Q: What surface of the target does this binder cover? The target is an ASCH domain-containing protein from Rothia, possibly just one domain of it, and the binder is a 75-residue minibinder.

Target: MPLAEYGTPGPLRDALVAAILSGKKTATTSLVADYEKYGDTLPAVGERETVIDSQNQPVCITETVEVSICPAREVTDAFAQAEGEGYTNYEEWWQAHRNFWEGQEPATAEATLTEDVLVVCQRFKVVRRLLQK

Starting binder: SERERIIREFAPDLIRALREALRRARREGSPLAAEIEALIRETEADFQASTEKRRRARRLLHAFGVPAPFRTYLR

Here is the predicted structure of the unmutated complex.
Amino acid sequence: MPLAEYGTPGPLRDALVAAILSGKKTATTSLVADYEKYGDTLPAVGERETVIDSQNQPVCITETVEVSICPAREVTDAFAQAEGEGYTNYEEWWQAHRNFWEGQEPATAEATLTEDVLVVCQRFKVVRRLLQK
Amino acid sequence: SERERIIREFAPDLIRALREALRRARREGSPLAAEIEALIRETEADFQASTEKRRRARRLLHAFGVPAPFRTYLR
Repeated sequence: MPLAEYGTPGPLRDALVAAILSGKKTATTSLVADYEKYGDTLPAVGERETVIDSQNQPVCITETVEVSICPAREVTDAFAQAEGEGYTNYEEWWQAHRNFWEGQEPATAEATLTEDVLVVCQRFKVVRRLLQK
Repeated sequence: SERERIIREFAPDLIRALREALRRARREGSPLAAEIEALIRETEADFQASTEKRRRARRLLHAFGVPAPFRTYLR
């Protein structure tokens, strides 16, 4: 069962993990190019992952329930809300994700991402909580 | 406990992947073989994978086409 890390350790990971544990976050989006670049396999429906916190501790197990690849412009308001970061619609989601992805290393060969960029849209559910405290 | 089992199982999974990358690196005569050996020994000594250890592992595994036993979601 692979480990899953969300965001960088610290405030971002803490917020994302809290959103996952509370049920507010049931979706994540990745660039298709990042899967190609790092050689990672796409998650499959029914696949389980162990989420780790900022202290590298297992906190919950998730199960992938949907996986699709589409241009970013096809992300719905409902999917944007499922990301659990307070987005109410596609436009808020796109502005935040474009800015975030364009700031990551290594940057894409293109200086600016457009809404035609291919993304992996993944939905998941928490199937077990592992907290010891 | 299930948490303890998950922690114990990750290091063997990572070592298995790194050993496959090591076999490929040696077959190709790559100087990266020494880095892979070092990371295997570090993982044998400490079962916890730090963020830095995972980043090193991802680069070395990717260089030889070996899937990592972890995923990174940026958000």

A: The binder's C-terminal strand pairs with the target's N-terminal stretch, from Leu3 to Gly7. Its first helix lies over the target's Thr50, Pro58 and Leu130, and its third helix faces the target's Glu5, Tyr38 and Asp40. All structures and outcomes here, whether better, worse or unchanged, are computational predictions, not measurements.

Q: What does the swap T72I do in the binder's strand?

A: It is favored by the calculation. Thr72 both touches and hydrogen-bonds to the target's Glu5. Isoleucine keeps only the touch, while the binder's Thr51 gains hydrogen bonds to the target's Glu5 and Arg13. The hydroxyl at 72 therefore seems dispensable, and isoleucine is also a branched residue well suited to strands. This mutant becomes the working design.

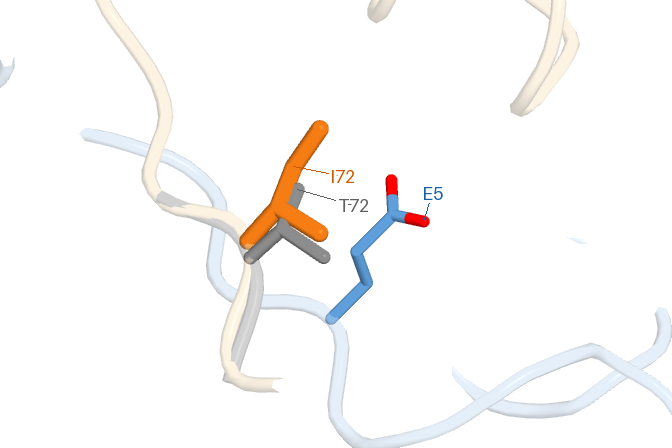
T72I is shown beside the target's Glu5, with the old side chain gray, the new one orange and target residues blue. Only one of the repeated predictions is pictured each time, with dashes for its possible hydrogen bonds; the text follows the consensus of the predictions, so the two can differ.

Q: What about R3E, in the first helix?

A: The calculation strongly disfavors it. Arg3 hydrogen-bonds to the backbone of the target's Pro58 and Leu130 and lies against those residues and Gln132. Glutamate only grazes Leu130. It is shorter and cannot donate hydrogen bonds to backbone carbonyls, which probably explains the loss. Arg3 stays.

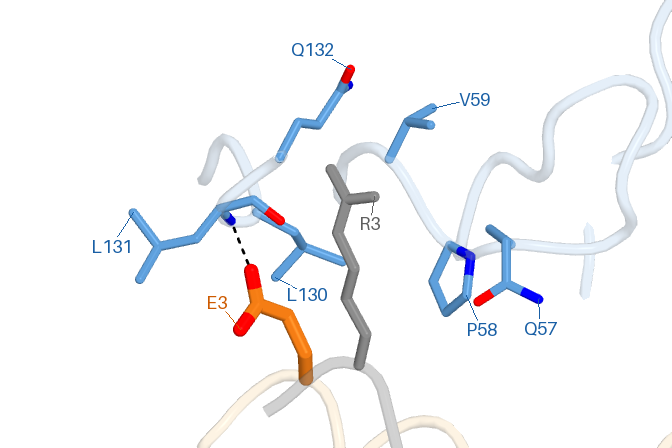
R3E is shown with target residues including Pro58, Leu130 and Gln132.

Q: How do E28R, A49S and K53R fare together?

A: They are predicted to be helpful. Positions 28 in the first helix and 53 in the third make no lasting target contact before or after. Loop residue 49 brushes the target's Asn56 as alanine, and Leu3 too as serine. The binder's Ser1 gains contact with the target's Lys133, while its Thr51 loses the bond to Glu5. These small shifts don't explain the gain, and no single swap can take credit. All three enter the working design.

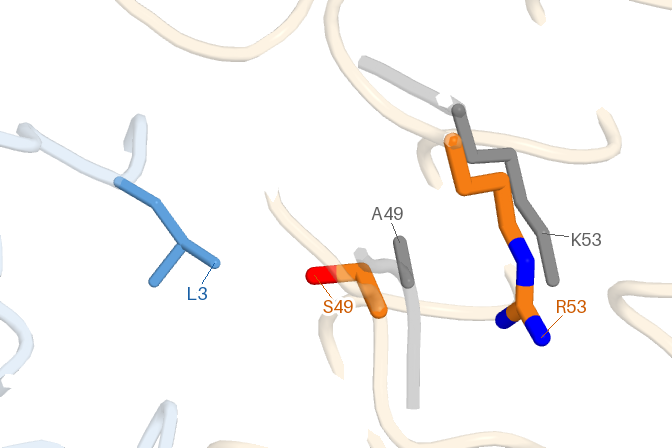
A49S and K53R are shown with the target's Leu3.

Q: And R71L, in the strand?

A: It is predicted to be very harmful. Arg71 forms salt bridges with the target's Glu47 and Glu49, hydrogen-bonds to Thr41, rests on Pro43 and pairs its backbone with Leu3 and Glu5. Leucine touches Pro2 and Glu49 but keeps only the Leu3 pairing, and the binder's Tyr73 also loses its backbone bond to Glu5. A hydrocarbon side chain appears to be a poor partner for this acidic patch, so the swap is dropped.

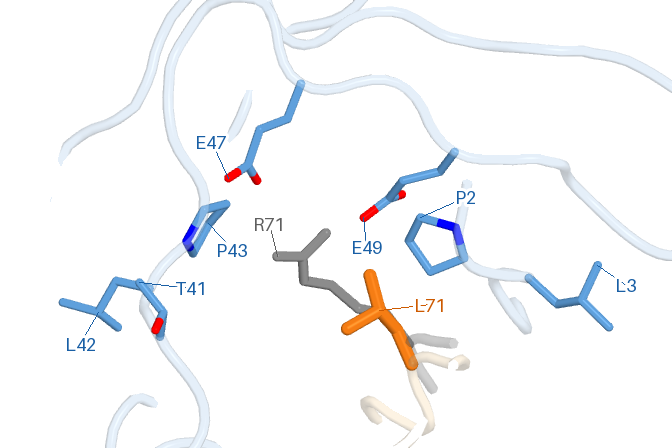
R71L is shown with target residues including Leu3, Thr41, Glu47 and Glu49.

Q: What happens next door with F70Y?

A: The calculation disfavors it by a wide margin. Phenylalanine and tyrosine both lie against the target's Leu3, so the contacts don't explain why an added hydroxyl costs so much. The working design is unchanged.

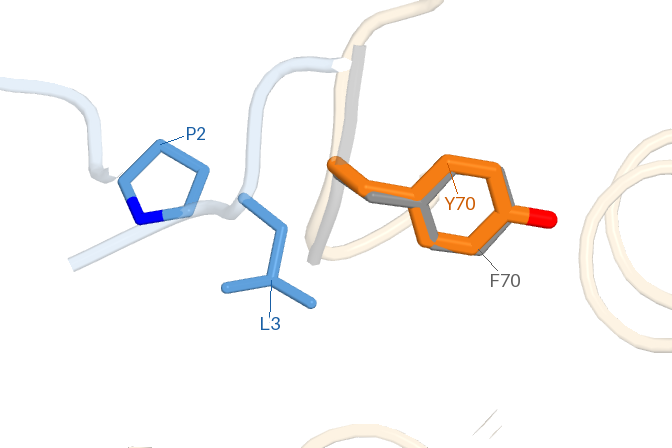
F70Y is shown with the target's Pro2 and Leu3.

Q: How does F10W fare in the first helix?

A: It is predicted to be harmful. Phe10 touches the target's Leu3, and tryptophan reaches Ile52, Asn56 and Pro58 as well. The larger ring may fit the space awkwardly, though that is only an inference. Touching more of the target does not guarantee a better design, and Phe10 remains.

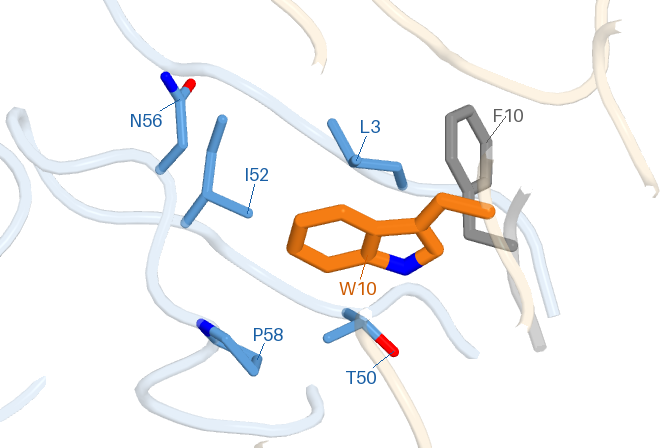
F10W is shown with target residues including Leu3, Ile52, Asn56 and Pro58.

Q: What does R58N do in the third helix?

A: It is heavily disfavored by the calculation. Arg58 leans on the ring of the target's Tyr38, which asparagine scarcely reaches. The binder's Arg3 also loses its hydrogen bond to the target's Leu130 backbone. Asparagine may be too short here, and it is a poor helix former. It is not kept.

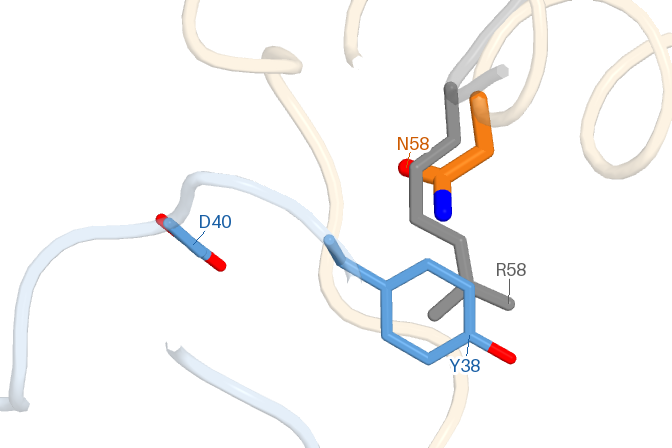
R58N is shown with the target's Tyr38 and Asp40.

Q: Suppose R71W is combined with L74E, in the binder's tail?

A: The pair is predicted to be very harmful. Trp71 keeps the backbone pairing and touches the target's Pro2, Asp40 and Glu49, but the salt bridges and the bonds to Thr41 are gone. Glu74 retains leucine's contact with the target's Phe100 and hydrogen-bonds to Gln104, yet brings its negative charge near Asp34. The binder's Arg75 also loses a bond to the target's Lys25. Either swap could contribute, and neither is carried forward.

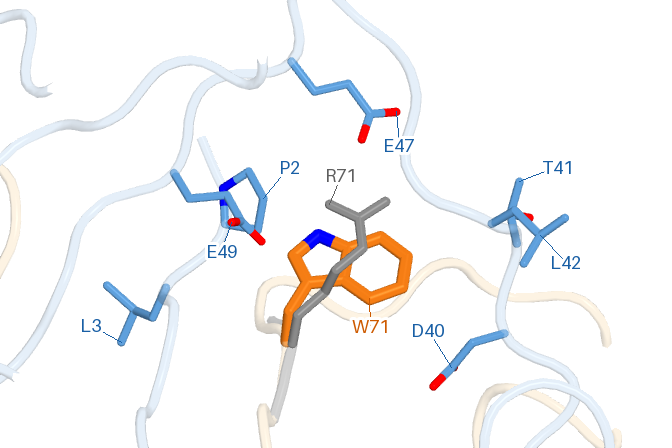
R71W is shown with target residues including Pro2, Asp40, Glu47 and Glu49.

Q: What about E2T, R58K and R71E as one mutant?

A: The calculation strongly disfavors it, and its placement on the target is too uncertain to read new contacts. The swaps remove Glu2's salt bridge to the target's Arg128, alter the side chain resting on Tyr38, and put an acid where arginine meets Glu47 and Glu49. Repulsion there is plausible but cannot be separated from the other changes. The working design stands.

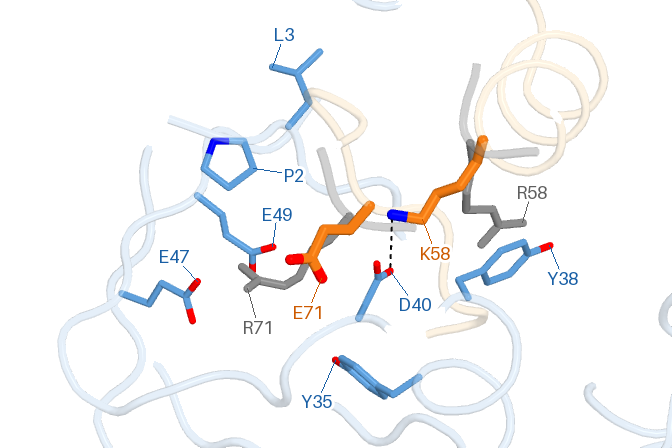
R71E and R58K are shown with target residues including Tyr38, Asp40, Glu47 and Glu49.

Q: And R58W with R71Y?

A: This pair is predicted to do great harm, and no reliable binding arrangement emerges. Aromatic rings replace the arginine against the target's Tyr38 and the one bridging to Glu47 and Glu49. Lost charge or added bulk could be responsible, so both swaps are set aside without individual blame.

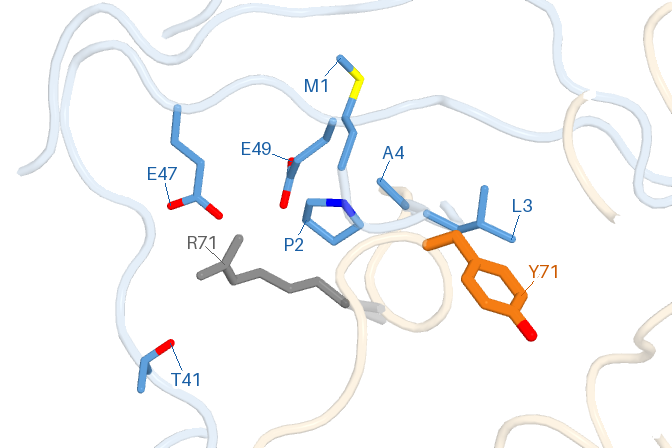
R71Y is shown with target residues including Thr41, Glu47 and Glu49, with the mutant laid onto the earlier design's pose.

Q: How do I7R, S49H and F70K turn out?

A: They are strongly disfavored by the calculation, which cannot settle on where the mutant sits. In the working design, Ile7 touches the target's Pro58, Phe70 touches Leu3, and Ser49 skims Leu3 and Asn56. Long charged side chains may suit those nonpolar contacts poorly, but no swap is isolated, and none is kept.

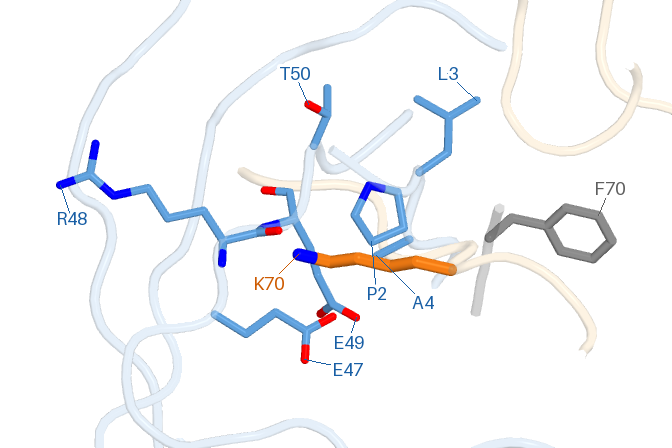
F70K is shown with target residues including Pro2, Leu3 and Glu49, with the mutant laid onto the earlier design's pose.

Q: What does R54Y do in the third helix?

A: It is predicted to be harmful. Arg54 forms a salt bridge with the target's Glu5 and a hydrogen bond with Asn56, although it sits near the similarly charged Arg13. Tyrosine merely rests against Glu5. The lost polar bonds apparently outweigh any relief from repulsion, so Arg54 stays.

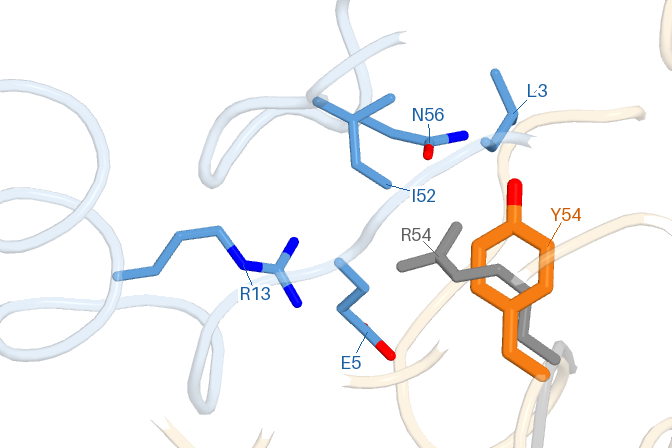
R54Y is shown with target residues including Glu5, Arg13 and Asn56.

Q: What about R71Q on its own?

A: The calculation disfavors it, though less severely than leucine. Glutamine preserves this position's backbone pairing with the target's Leu3 and Glu5 and hydrogen-bonds to Tyr35 and Glu49. It loses the salt bridges and the bonds to Thr41, and the binder's Tyr73 again loses its backbone bond to Glu5. A neutral polar group seems to replace only part of what arginine offers, and Arg71 is retained.

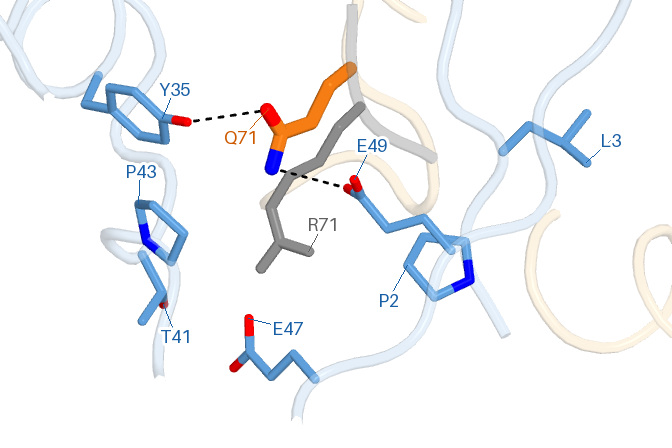
R71Q is shown with target residues including Tyr35, Thr41, Glu47 and Glu49.

Q: How do P12R and D46N fare together?

A: The calculation favors them. Neither position holds a persistent target contact before or after. Elsewhere, the binder's Gln48 gains a hydrogen bond to the target's Gln57 and its Arg75 a backbone bond to Thr29, while its Ser1, Arg3 and Tyr73 each give up some contact. Removing proline may steady the first helix, and both swaps make the binder more positive toward a largely acidic target. These are inferences, and the credit goes to the pair, which joins the working design.

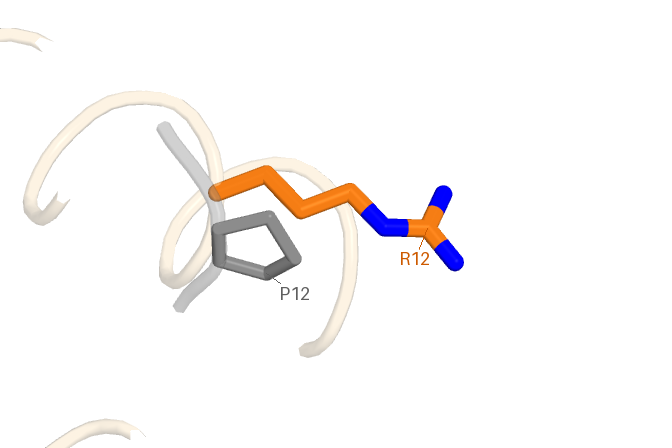
P12R is shown with no target residue close enough to be drawn.

Q: What happens with E2R, near the start of the first helix?

A: It is predicted to be harmless, with about the same result as the working design. Glu2's salt bridge to the target's Arg128 gives way to neighboring positive charges, but arginine still lies against Arg128 and Leu130. That salt bridge seems to contribute little. With no gain, Glu2 stays.

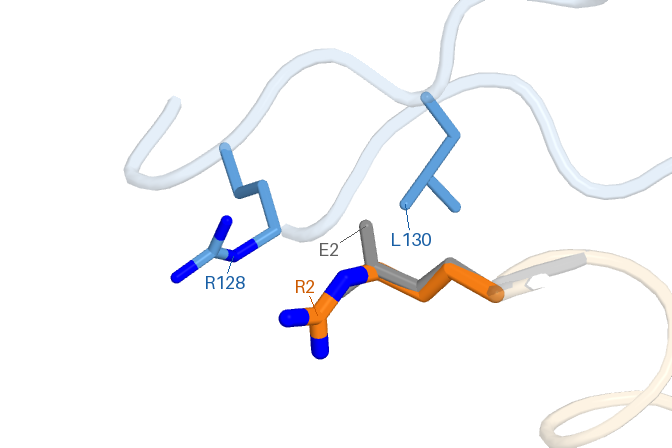
E2R is shown with the target's Arg128 and Leu130.

Q: And I6T, one turn along?

A: The calculation finds it neutral. Ile6 touches the target's Thr50, Pro58 and Leu130, and the smaller threonine keeps Thr50 and Pro58. The binder's Arg3 also regains contact with Pro58. A smaller branched side chain seems sufficient here, but it brings no advantage and is not adopted.

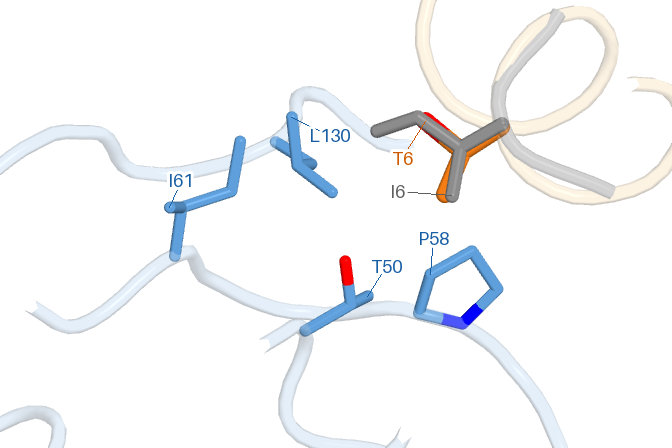
I6T is shown with the target's Thr50, Pro58, Ile61 and Leu130.

Q: What does R58Q do?

A: It is predicted to be harmless, leaving the result essentially level. In the current working design, Arg58 touches the target's Tyr38 and forms a salt bridge with Asp40. Glutamine keeps the Tyr38 contact, and the binder's Arg71 picks up a bridge to Asp40. Set beside asparagine, this suggests that reach or helix preference matters more than charge, although the two mutants have different backgrounds. Arg58 is left in place.

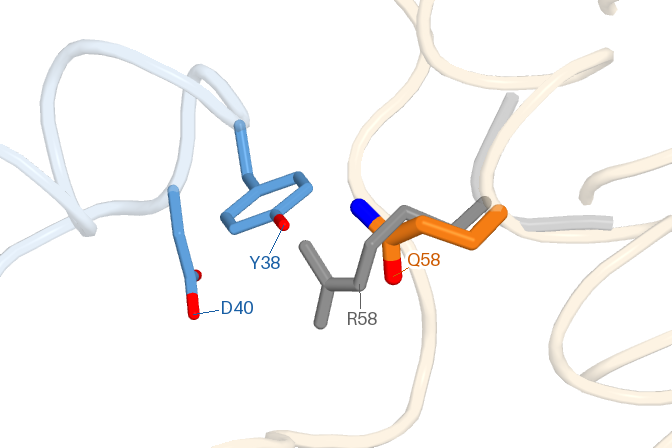
R58Q is shown with the target's Tyr38 and Asp40.

Q: What about F70S, in the strand?

A: It is favored by the calculation. Serine still touches the target's Leu3. The binder's Arg71 gains a hydrogen bond to the target's Thr41, its Thr51 gains one to Asn56, and its Arg3 trades contacts with Leu131 for contact with Pro58. A small residue may let the strand settle more comfortably, which would also fit the poor result for bulky tyrosine, though the Leu3 contact alone explains neither. The swap enters the working design.

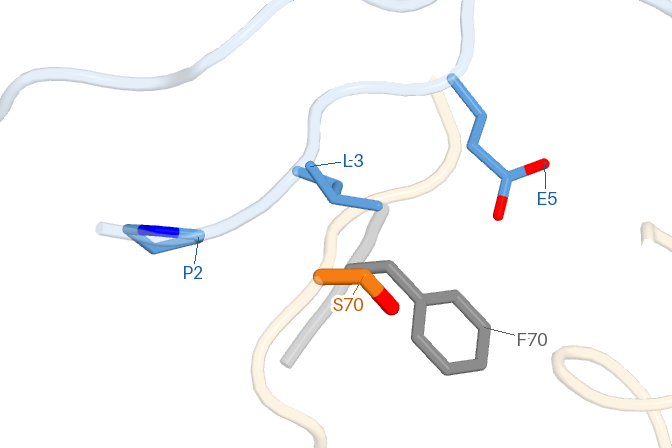
F70S is shown with the target's Pro2, Leu3 and Glu5.

Q: Which design comes out best overall?

A: The one carrying P12R, E28R, D46N, A49S, K53R, F70S and T72I. The calculation strongly favors it over the start and models its interface with confidence, although whether it really binds is unknown.

Final binder: SERERIIREFARDLIRALREALRRARRRGSPLAAEIEALIRETEANFQSSTERRRRARRLLHAFGVPAPSRIYLR

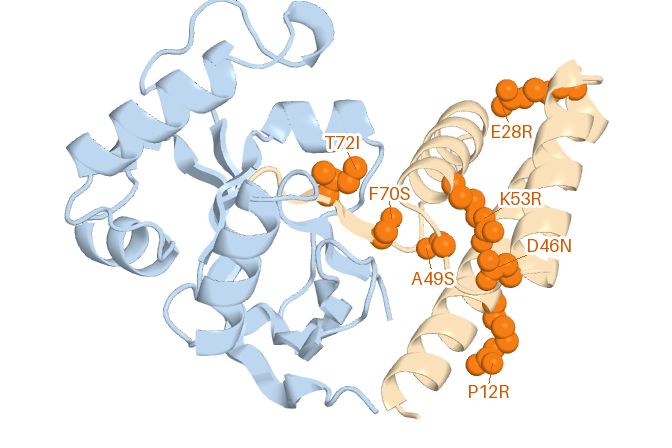
The whole final complex is shown with the target pale blue, the binder pale orange and side chains that differ from the start as orange spheres.

Q: What does this target want from a binder?

A: The predictions favor a strand paired with the target's Leu3 to Gly7, with arginine at binder position 71 to meet the target's Glu47, Glu49 and Thr41. They also favor the binder's Arg3, donating hydrogen bonds to the target's Pro58 and Leu130 backbone, and its Arg54, facing Glu5 and Asn56. The binder's Tyr73 and Arg75 make extensive contacts but are never swapped, so their importance is untested.

Elsewhere in the binder, the calculation prefers serine at 70, isoleucine at 72, phenylalanine over tryptophan at 10, and arginine or glutamine at 58 to reach the target's Tyr38. It tolerates a charge reversal at 2 and threonine at 6, and it favors the grouped swaps outside the main contacts, including the one that removes a helical proline. It argues against leucine or glutamine at 71, glutamate at 3, asparagine at 58, and tyrosine at 54 or 70.